Substitutions in a nanobody designed against an acetolactate synthase small subunit domain

The target was an acetolactate synthase small subunit C-terminal domain-containing protein from Leeuwenhoekiella, possibly just one domain of it.

Target sequence: MRAQLQLTEAKNSFQQEALVRCLNRIMEVRILDCNLKKRILFVEFTGPKVFQKIQKEIERLGLAIGEKKILPDPFALTTSSADSLKTSQA

Starting nanobody: QVQLVESGGGSVQAGGSLRLSCAASGNVRSLDAMGWFRQGPGKEREGVASIRLSSGSPYYTDSVKGRFTISQDNAKNTIYLQMNSLKPEDTAMYFCAGRGVIRLGGSYGTITLYWGRGTQVTVSS

Structure prediction before any mutation:
């Protein structure tokens, strides 16, 4: 699954670096593009629970989330048990 | 396709150590990360540790940081999890995972996770 998120503009480079570090901790997430000066985050992830985790990390870092666009996977299905294996940072 | 085979699980007393291994075979060049997940009794499966295969950069969940160490042997397509100072709370089925990325043109791709069958770790008090 893929999502494009509109975020608040970063006030300093620390916010973008922190977001990238936090998302890179999550194996089910791949950053496709991150430019907080343009208020863009584009991510690939395995399922809806992982997307909730992405949103929680963004909000924990003090960034507001505006428009969200969920994009379909162009190759329909990943072959995995990922639906039972979504990582929770709780 | 990628196959993942775990080994090294077993029973140990609290405070003891175990070392898990996961060997990858098949289209291993498609993998950019490998890691460990666990599922304890009555709990959801959670990430434990992962490693980026190109850089060797490790990542850990907070509950195991300082006690567990993930490492790799690139020549053998194998990762390890050294588990020290084991606690009863570490009792779980441990699963190896591999992350494959298939490029769709340009910088975009699709994520695929491959899973092992799991190996049981039991820590008695």
């Amino acid at each position: 699954m893929r999502a494009q998120l509109q975020l608040t503009e970063a006030k300093n480079s620390f916010q973008q670096e922190a977001l990238v570090r936090c998302l890179n901790r999550i194996m089910e997430v791949r950053i496709l593009d991150c430019n907080l000066k343009k208020r863009i985050l584009f991510v690939e992830f395995t399922g809806p629970k992982v997307f909730q985790k992405i949103q929680k990390e963004i909000e924990r870092l003090g960034l507001a989330i505006g428009e969200k666009k969920i994009l379909p996977d162009p190759f329909a299905l990943t072959t995995s048990s990922a639906d039972s294996l979504k990582t929770s940072q709780a | 396709q990628v196959q993942l085979v775990e080994s090294g699980g077993g029973s140990v007393q609290a405070g003891g150590s175990l070392r898990l291994s996961c060997a990858a075979s098949g289209n291993v060049r498609s993998l950019d990360a490998m890691g460990w997940f666990r599922q304890g009794p009555g709990k959801e499966r959670e990430g434990v540790a992962s490693i980026r295969l190109s850089s060797g950069s490790p990542y850990y969940t907070d509950s195991v940081k300082g006690r567990f160490t993930i490492s790799q042997d690139n020549a053998k397509n194998t990762i390890y999890l050294q588990m020290n100072s084991l606690k009863p709370e570490d009792t779980a089925m441990y699963f190896c995972a591999g992350r494959g990325v298939i490029r769709l043109g340009g910088s975009y791709g699709t994520i695929t996770l491959y899973w092992g069958r799991g190996t049981q770790v039991t820590v008695s008090s």

Every structure and binding outcome here came from computation, not experiment. Residues are numbered sequentially along each chain, not by an antibody scheme.

The starting nanobody sat across a target helix, loop and adjoining strands. Binder F37, S50, A97 and R99 surrounded target M27 in the loop, and R99 hydrogen-bonded to the backbone of target M27 and V29. At the helix, binder Y59 lay against target N24 and R25, binder R52 bonded to the N24 backbone, and binder D62 formed a salt bridge with R25. The binder's CDR3 loop also reached target E28, R30, E44, T46, P74 and F75.

Each step made substitutions in the template, the best design so far, and was compared with it.

Step 1. A to Y at position 97, with V to Q at position 101, scored below the template. Binder A97 had rested against target M27, and V101 against target R30. The variant could not be placed reliably, so crowding of the methionine by tyrosine was only a possible cause.

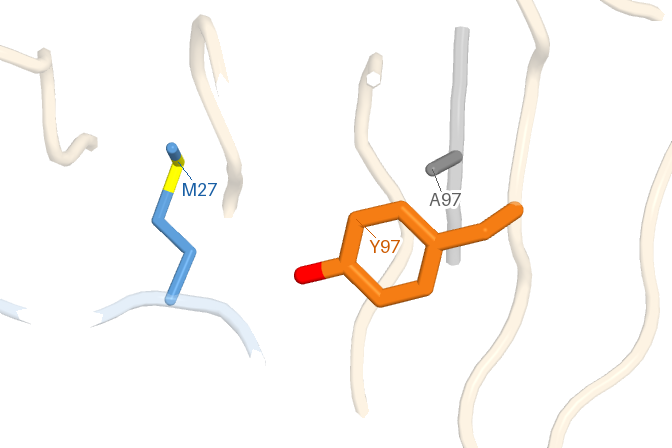
A to Y at position 97 beside target M27, with the old side chain gray, the new one orange and target residues blue. The close-ups each come from a single predicted structure, whose polar contacts are dashed; the discussion ignores those that don't recur across predictions.

Step 2. G to A at position 35 and L to Q at position 113 weakened predicted binding. Binder G35 had grazed target M27, while L113 lay against target E28. No dependable pose emerged to show whether the added methyl or the more polar side chain was responsible.

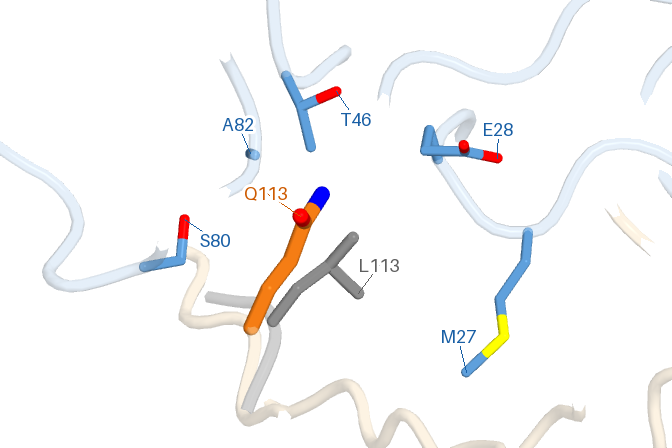
L to Q at position 113, overlaid on the earlier pose, near target M27, E28 and T46.

Step 3. Y to E at position 108 brought a predicted gain and became the template. The pose shifted, and this CDR3 residue exchanged a faint contact with target R2 for an equally faint one with target P74. Such marginal contacts did not explain the gain.

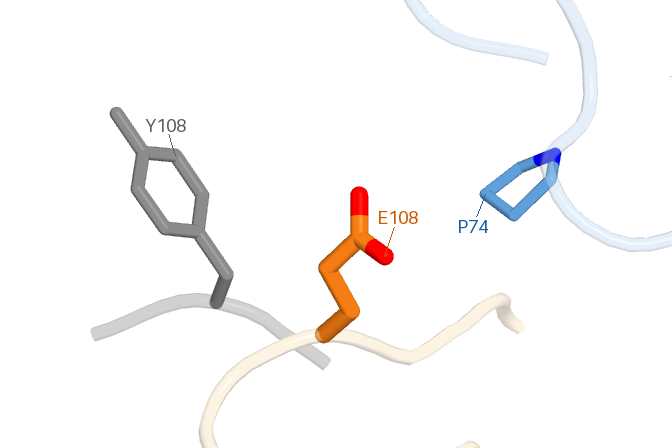
Y to E at position 108 near target P74, with the old binder overlaid on the new pose.

Step 4. A to R at position 33, R to F at position 52 and E to Y at position 108 scored above the template, and all were carried forward. Where binder A33 had only skimmed target M27, R33 lay against it and hydrogen-bonded to the target N24 backbone. Binder F52 kept contact with N24 but lost the backbone bond that R52 had made, and the restored Y108 again brushed target R2. The arginine's role at N24 thus seemed to pass from CDR2 to CDR1, where its long chain could also cover the methionine, although no substitution could be credited alone.

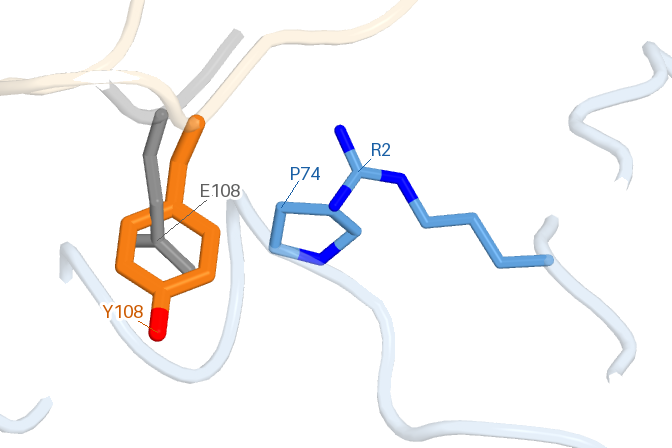
E to Y at position 108, with target R2 and P74.

Step 5. Y to R at position 59, with A to D at position 97, caused a large predicted loss and left the pose uncertain. Binder Y59 had spanned target R21, N24 and R25, hydrogen-bonding to N24, and binder A97 had adjoined target M27. Both replacements looked ill matched, with a positive charge facing arginines and a carboxylate facing a nonpolar side chain.

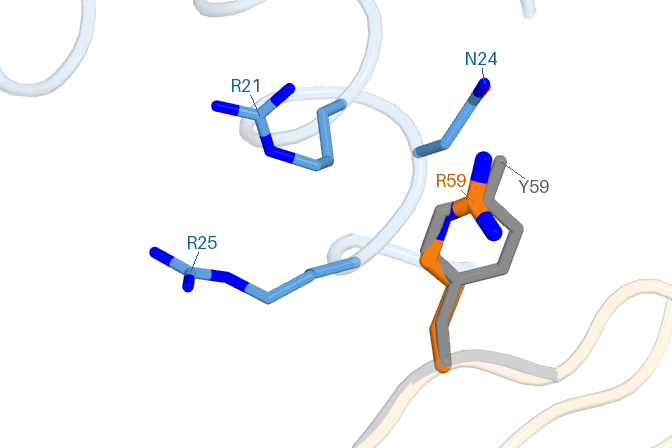
Y to R at position 59, overlaid on the earlier pose, with target R21, N24 and R25.

Step 6. M to F at position 34, F to Q at position 52 and Y to F at position 59 made the nanobody far less likely to bind, by the model. Binder M34 had been at the fringe of target M27, while F52 and Y59 both met target N24. The variant lacked one ring and the tyrosine hydroxyl, but without a credible pose the effects could not be separated.

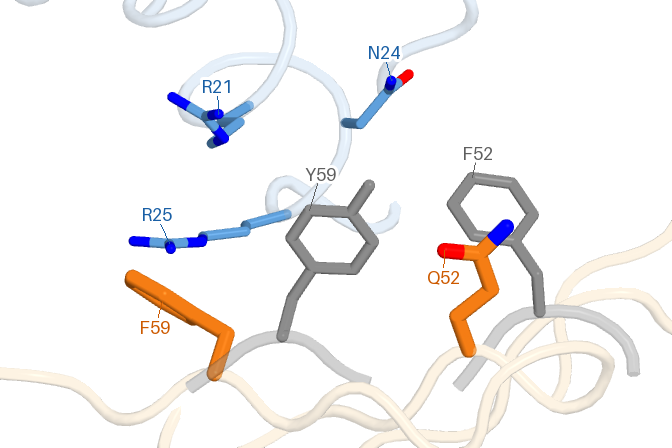
Y to F at position 59 and F to Q at position 52, with target R21, N24 and R25.

Step 7. M to Q at position 34 and S to A at position 50 scored far below the template, with no settled pose. Binder S50 had contacted target M27 more fully than M34 had. Since position 34 usually points into a nanobody's core, a polar residue there may have disturbed the fold.

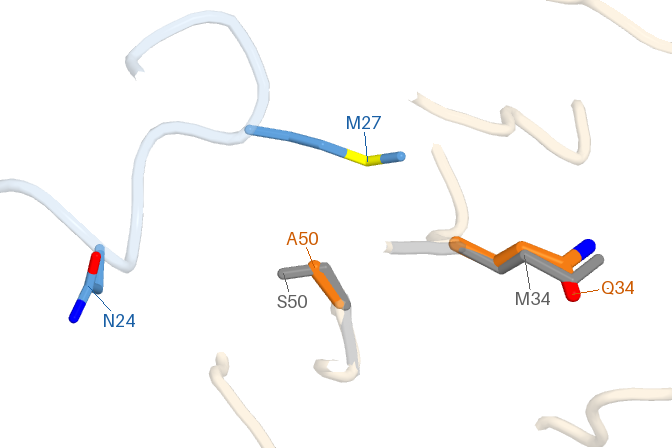
S to A at position 50 and M to Q at position 34, overlaid on the earlier pose, near target N24 and M27.

Step 8. With G to I at position 98 and R to W at position 99, predicted binding was much weaker. Binder G98 had just reached target M27, and R99 had bonded to the backbone of target M27 and V29. The variant's placement was unresolved, but tryptophan lacks arginine's reach and multiple donors, and isoleucine added bulk next door.

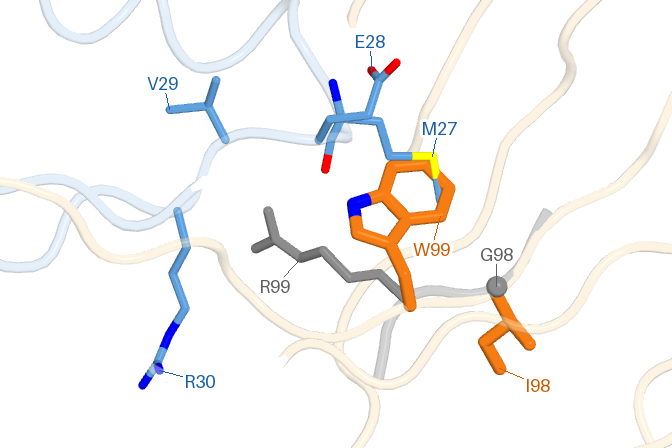
R to W at position 99 and G to I at position 98, overlaid on the earlier pose, along target M27 to R30.

Step 9. R to E at position 33, with L to Q at position 113, produced a steep predicted loss and no trustworthy pose. Glutamate could not donate the hydrogen bond that binder R33 had made to the target N24 backbone. Binder L113 had only grazed target E28 and T46, though its replacement might also have contributed.

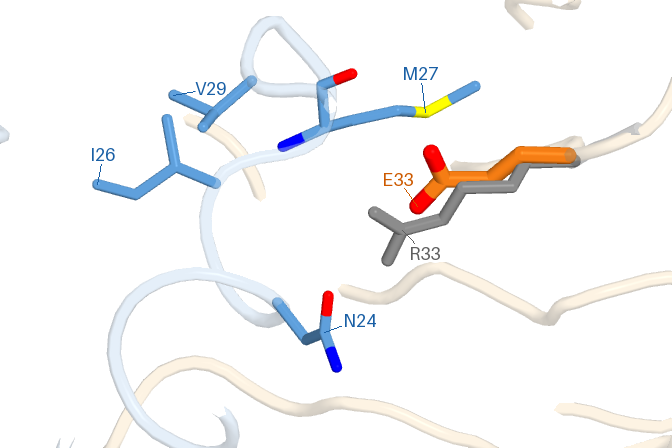
R to E at position 33, overlaid on the earlier pose, with target N24, I26, M27 and V29.

Step 10. G to R at position 35 and Y to F at position 59 fell far below the template's score. The model could not place the variant with confidence. Arginine may have been too large for the spot where binder G35 bordered target M27, and phenylalanine lacked the hydroxyl available to Y59 for bonding with target N24.

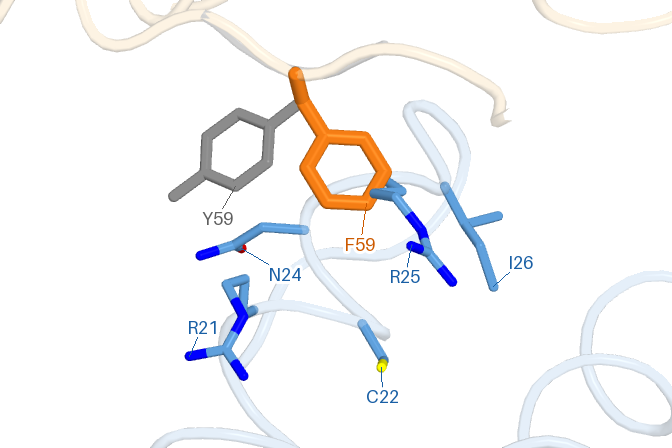
Y to F at position 59, overlaid on the earlier pose, with target R21, N24 and R25.

Step 11. R to Q at position 33 and G to L at position 98 sharply weakened predicted binding, leaving the pose undetermined. Glutamine can donate hydrogen bonds, but may have been too short to serve both target N24 and M27 as binder R33 had. Leucine also replaced a glycine at the edge of M27.

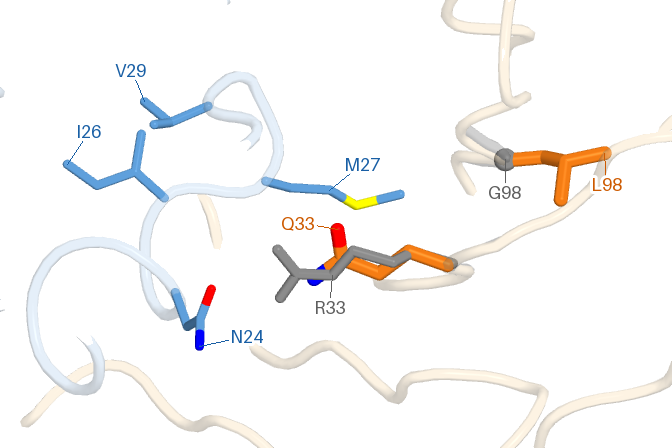
R to Q at position 33 and G to L at position 98, overlaid on the earlier pose, near target N24 and M27.

Step 12. A large predicted loss followed R to K at position 99 and V to L at position 101. Both substitutions were conservative, yet no reliable pose remained. Lysine's single amino group perhaps could not bridge the backbone of target M27 and V29, or leucine fitted target R30 less well than valine.

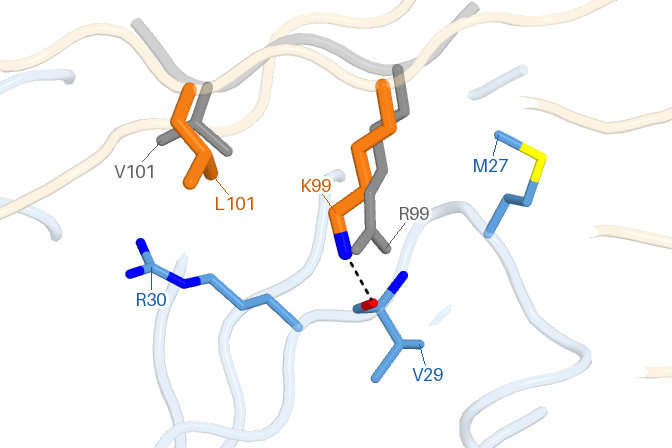
R to K at position 99 and V to L at position 101, with target M27, V29 and R30.

Step 13. R to H at position 99 scored far below the template. This lone substitution left the pose in doubt and showed that the position mattered in itself. Histidine, shorter and mostly uncharged, presumably could not reproduce arginine's bonds to the backbone of target M27 and V29.

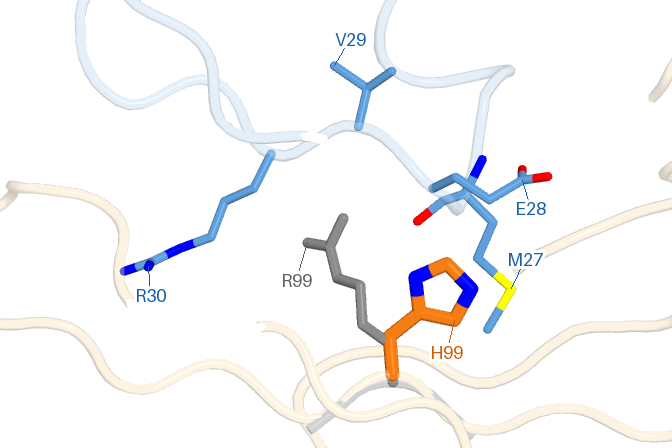
R to H at position 99, overlaid on the earlier pose, along target M27 to R30.

Step 14. M to F at position 34, G to K at position 98 and R to N at position 99 left the design much less likely to bind, by the model. No convincing pose was found. Binder M34 and G98 had been peripheral to target M27, and losing the backbone bonds of R99 could have sufficed, given step 13.

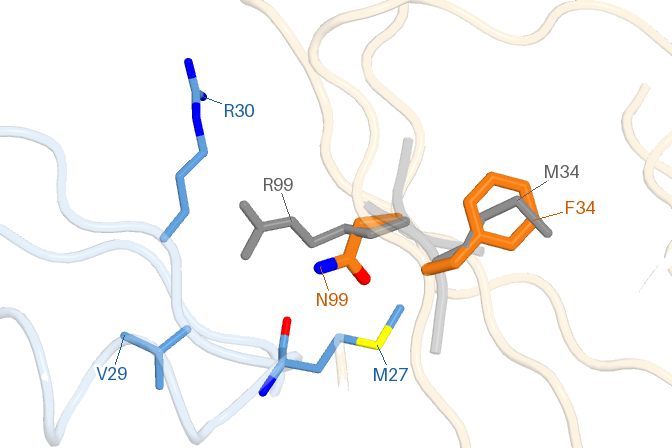
R to N at position 99 and M to F at position 34, overlaid on the earlier pose, with target M27, V29 and R30.

Step 15. R to K at position 33 gave much weaker predicted binding. Lysine kept the hydrogen bond to the target N24 backbone but no longer lay against target M27. The pose shifted: binder I111 gained contact with target V29, but A97 lost target M27 and G109 lost its backbone bond to target R2. Charge and a hydrogen bond were apparently not enough without arginine's broader cover of the methionine.

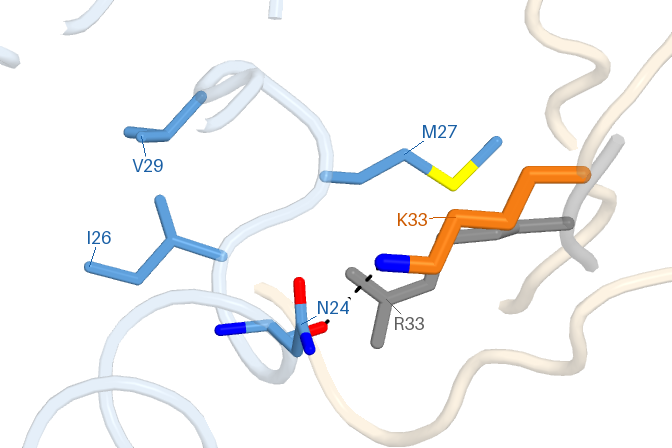
R to K at position 33, with target N24, I26, M27 and V29.

Step 16. R to K at position 99, T to S at position 110 and L to F at position 113 resulted in a heavy predicted loss, with no secure pose. Binder T110 had made only light contact with target E44, as had L113 with target E28 and T46. Replacing R99, with its bonds to the target loop, was the likeliest cause.

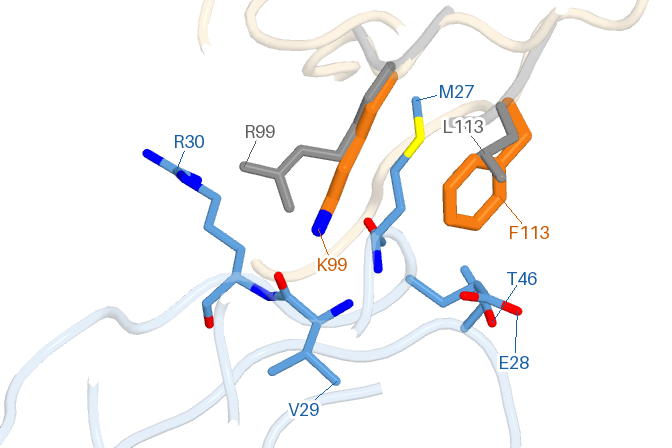
R to K at position 99 and L to F at position 113, overlaid on the earlier pose, with target M27 to R30 and T46.

Step 17. Y to N at position 59 scored far below the template and could not be positioned reliably. Asparagine retained hydrogen-bonding ability but lacked the ring that had spread across target R21, N24 and R25. With the earlier replacements, this suggested that the site suited a ring and a hydroxyl together, although phenylalanine was never tested alone.

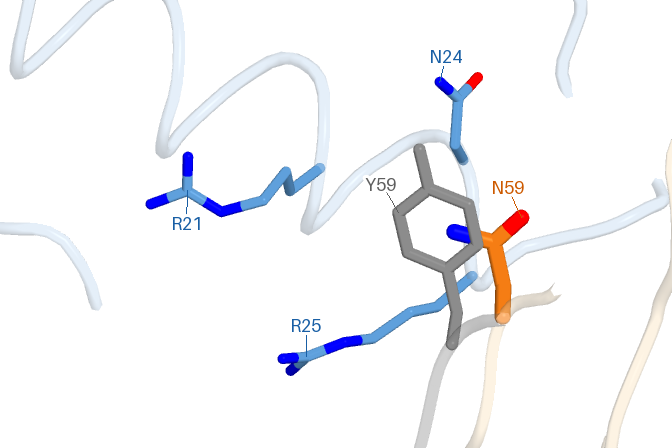
Y to N at position 59, with target R21, N24 and R25.

Step 18. L to D at position 104, with Y to L at position 108, strengthened predicted binding, and both were kept. Binder L104 had rested on target F75, whereas D104 only brushed F75 and T78. Binder L108 settled against target R2, which tyrosine had merely grazed, and a backbone hydrogen bond linked it to target R30. Closer seating of CDR3 plausibly outweighed the lost nonpolar contact, but the substitutions were not tested separately.

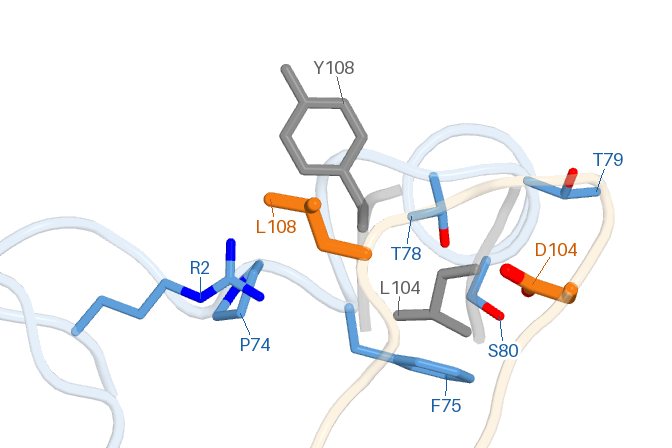
Y to L at position 108 and L to D at position 104, with target R2, P74, F75 and T78.

The design from step 18 was the best overall. It scored far above the start, and its predicted interface was moderately confident. It carried A to R at position 33, R to F at position 52, L to D at position 104 and Y to L at position 108.

Final nanobody: QVQLVESGGGSVQAGGSLRLSCAASGNVRSLDRMGWFRQGPGKEREGVASIFLSSGSPYYTDSVKGRFTISQDNAKNTIYLQMNSLKPEDTAMYFCAGRGVIRDGGSLGTITLYWGRGTQVTVSS

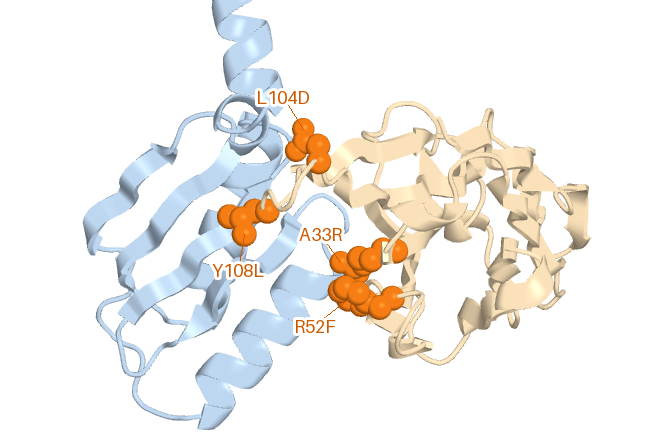
The final complex, with the target pale blue, the binder pale orange and side chains that differ from the start as orange spheres.

The predictions favored a binder that enclosed target M27 and hydrogen-bonded to the nearby backbone. That meant arginine at binder positions 33 and 99, with F37 and a small A97 beside the methionine. At the target helix they favored tyrosine at binder position 59, accompanied by F52 against target N24 and D62 paired with target R25. Along the target strands, the best design placed nonpolar V101, L108 and I111 against target R30, R2 and E44, supported by backbone hydrogen bonds.

The clearest things to avoid were replacing either arginine, even with lysine, and giving up Y59. Enlarging binder G35, A97 or G98, or replacing M34, also accompanied predicted losses, though always alongside other substitutions. Binder positions 104 and 108 appeared to leave more room for change.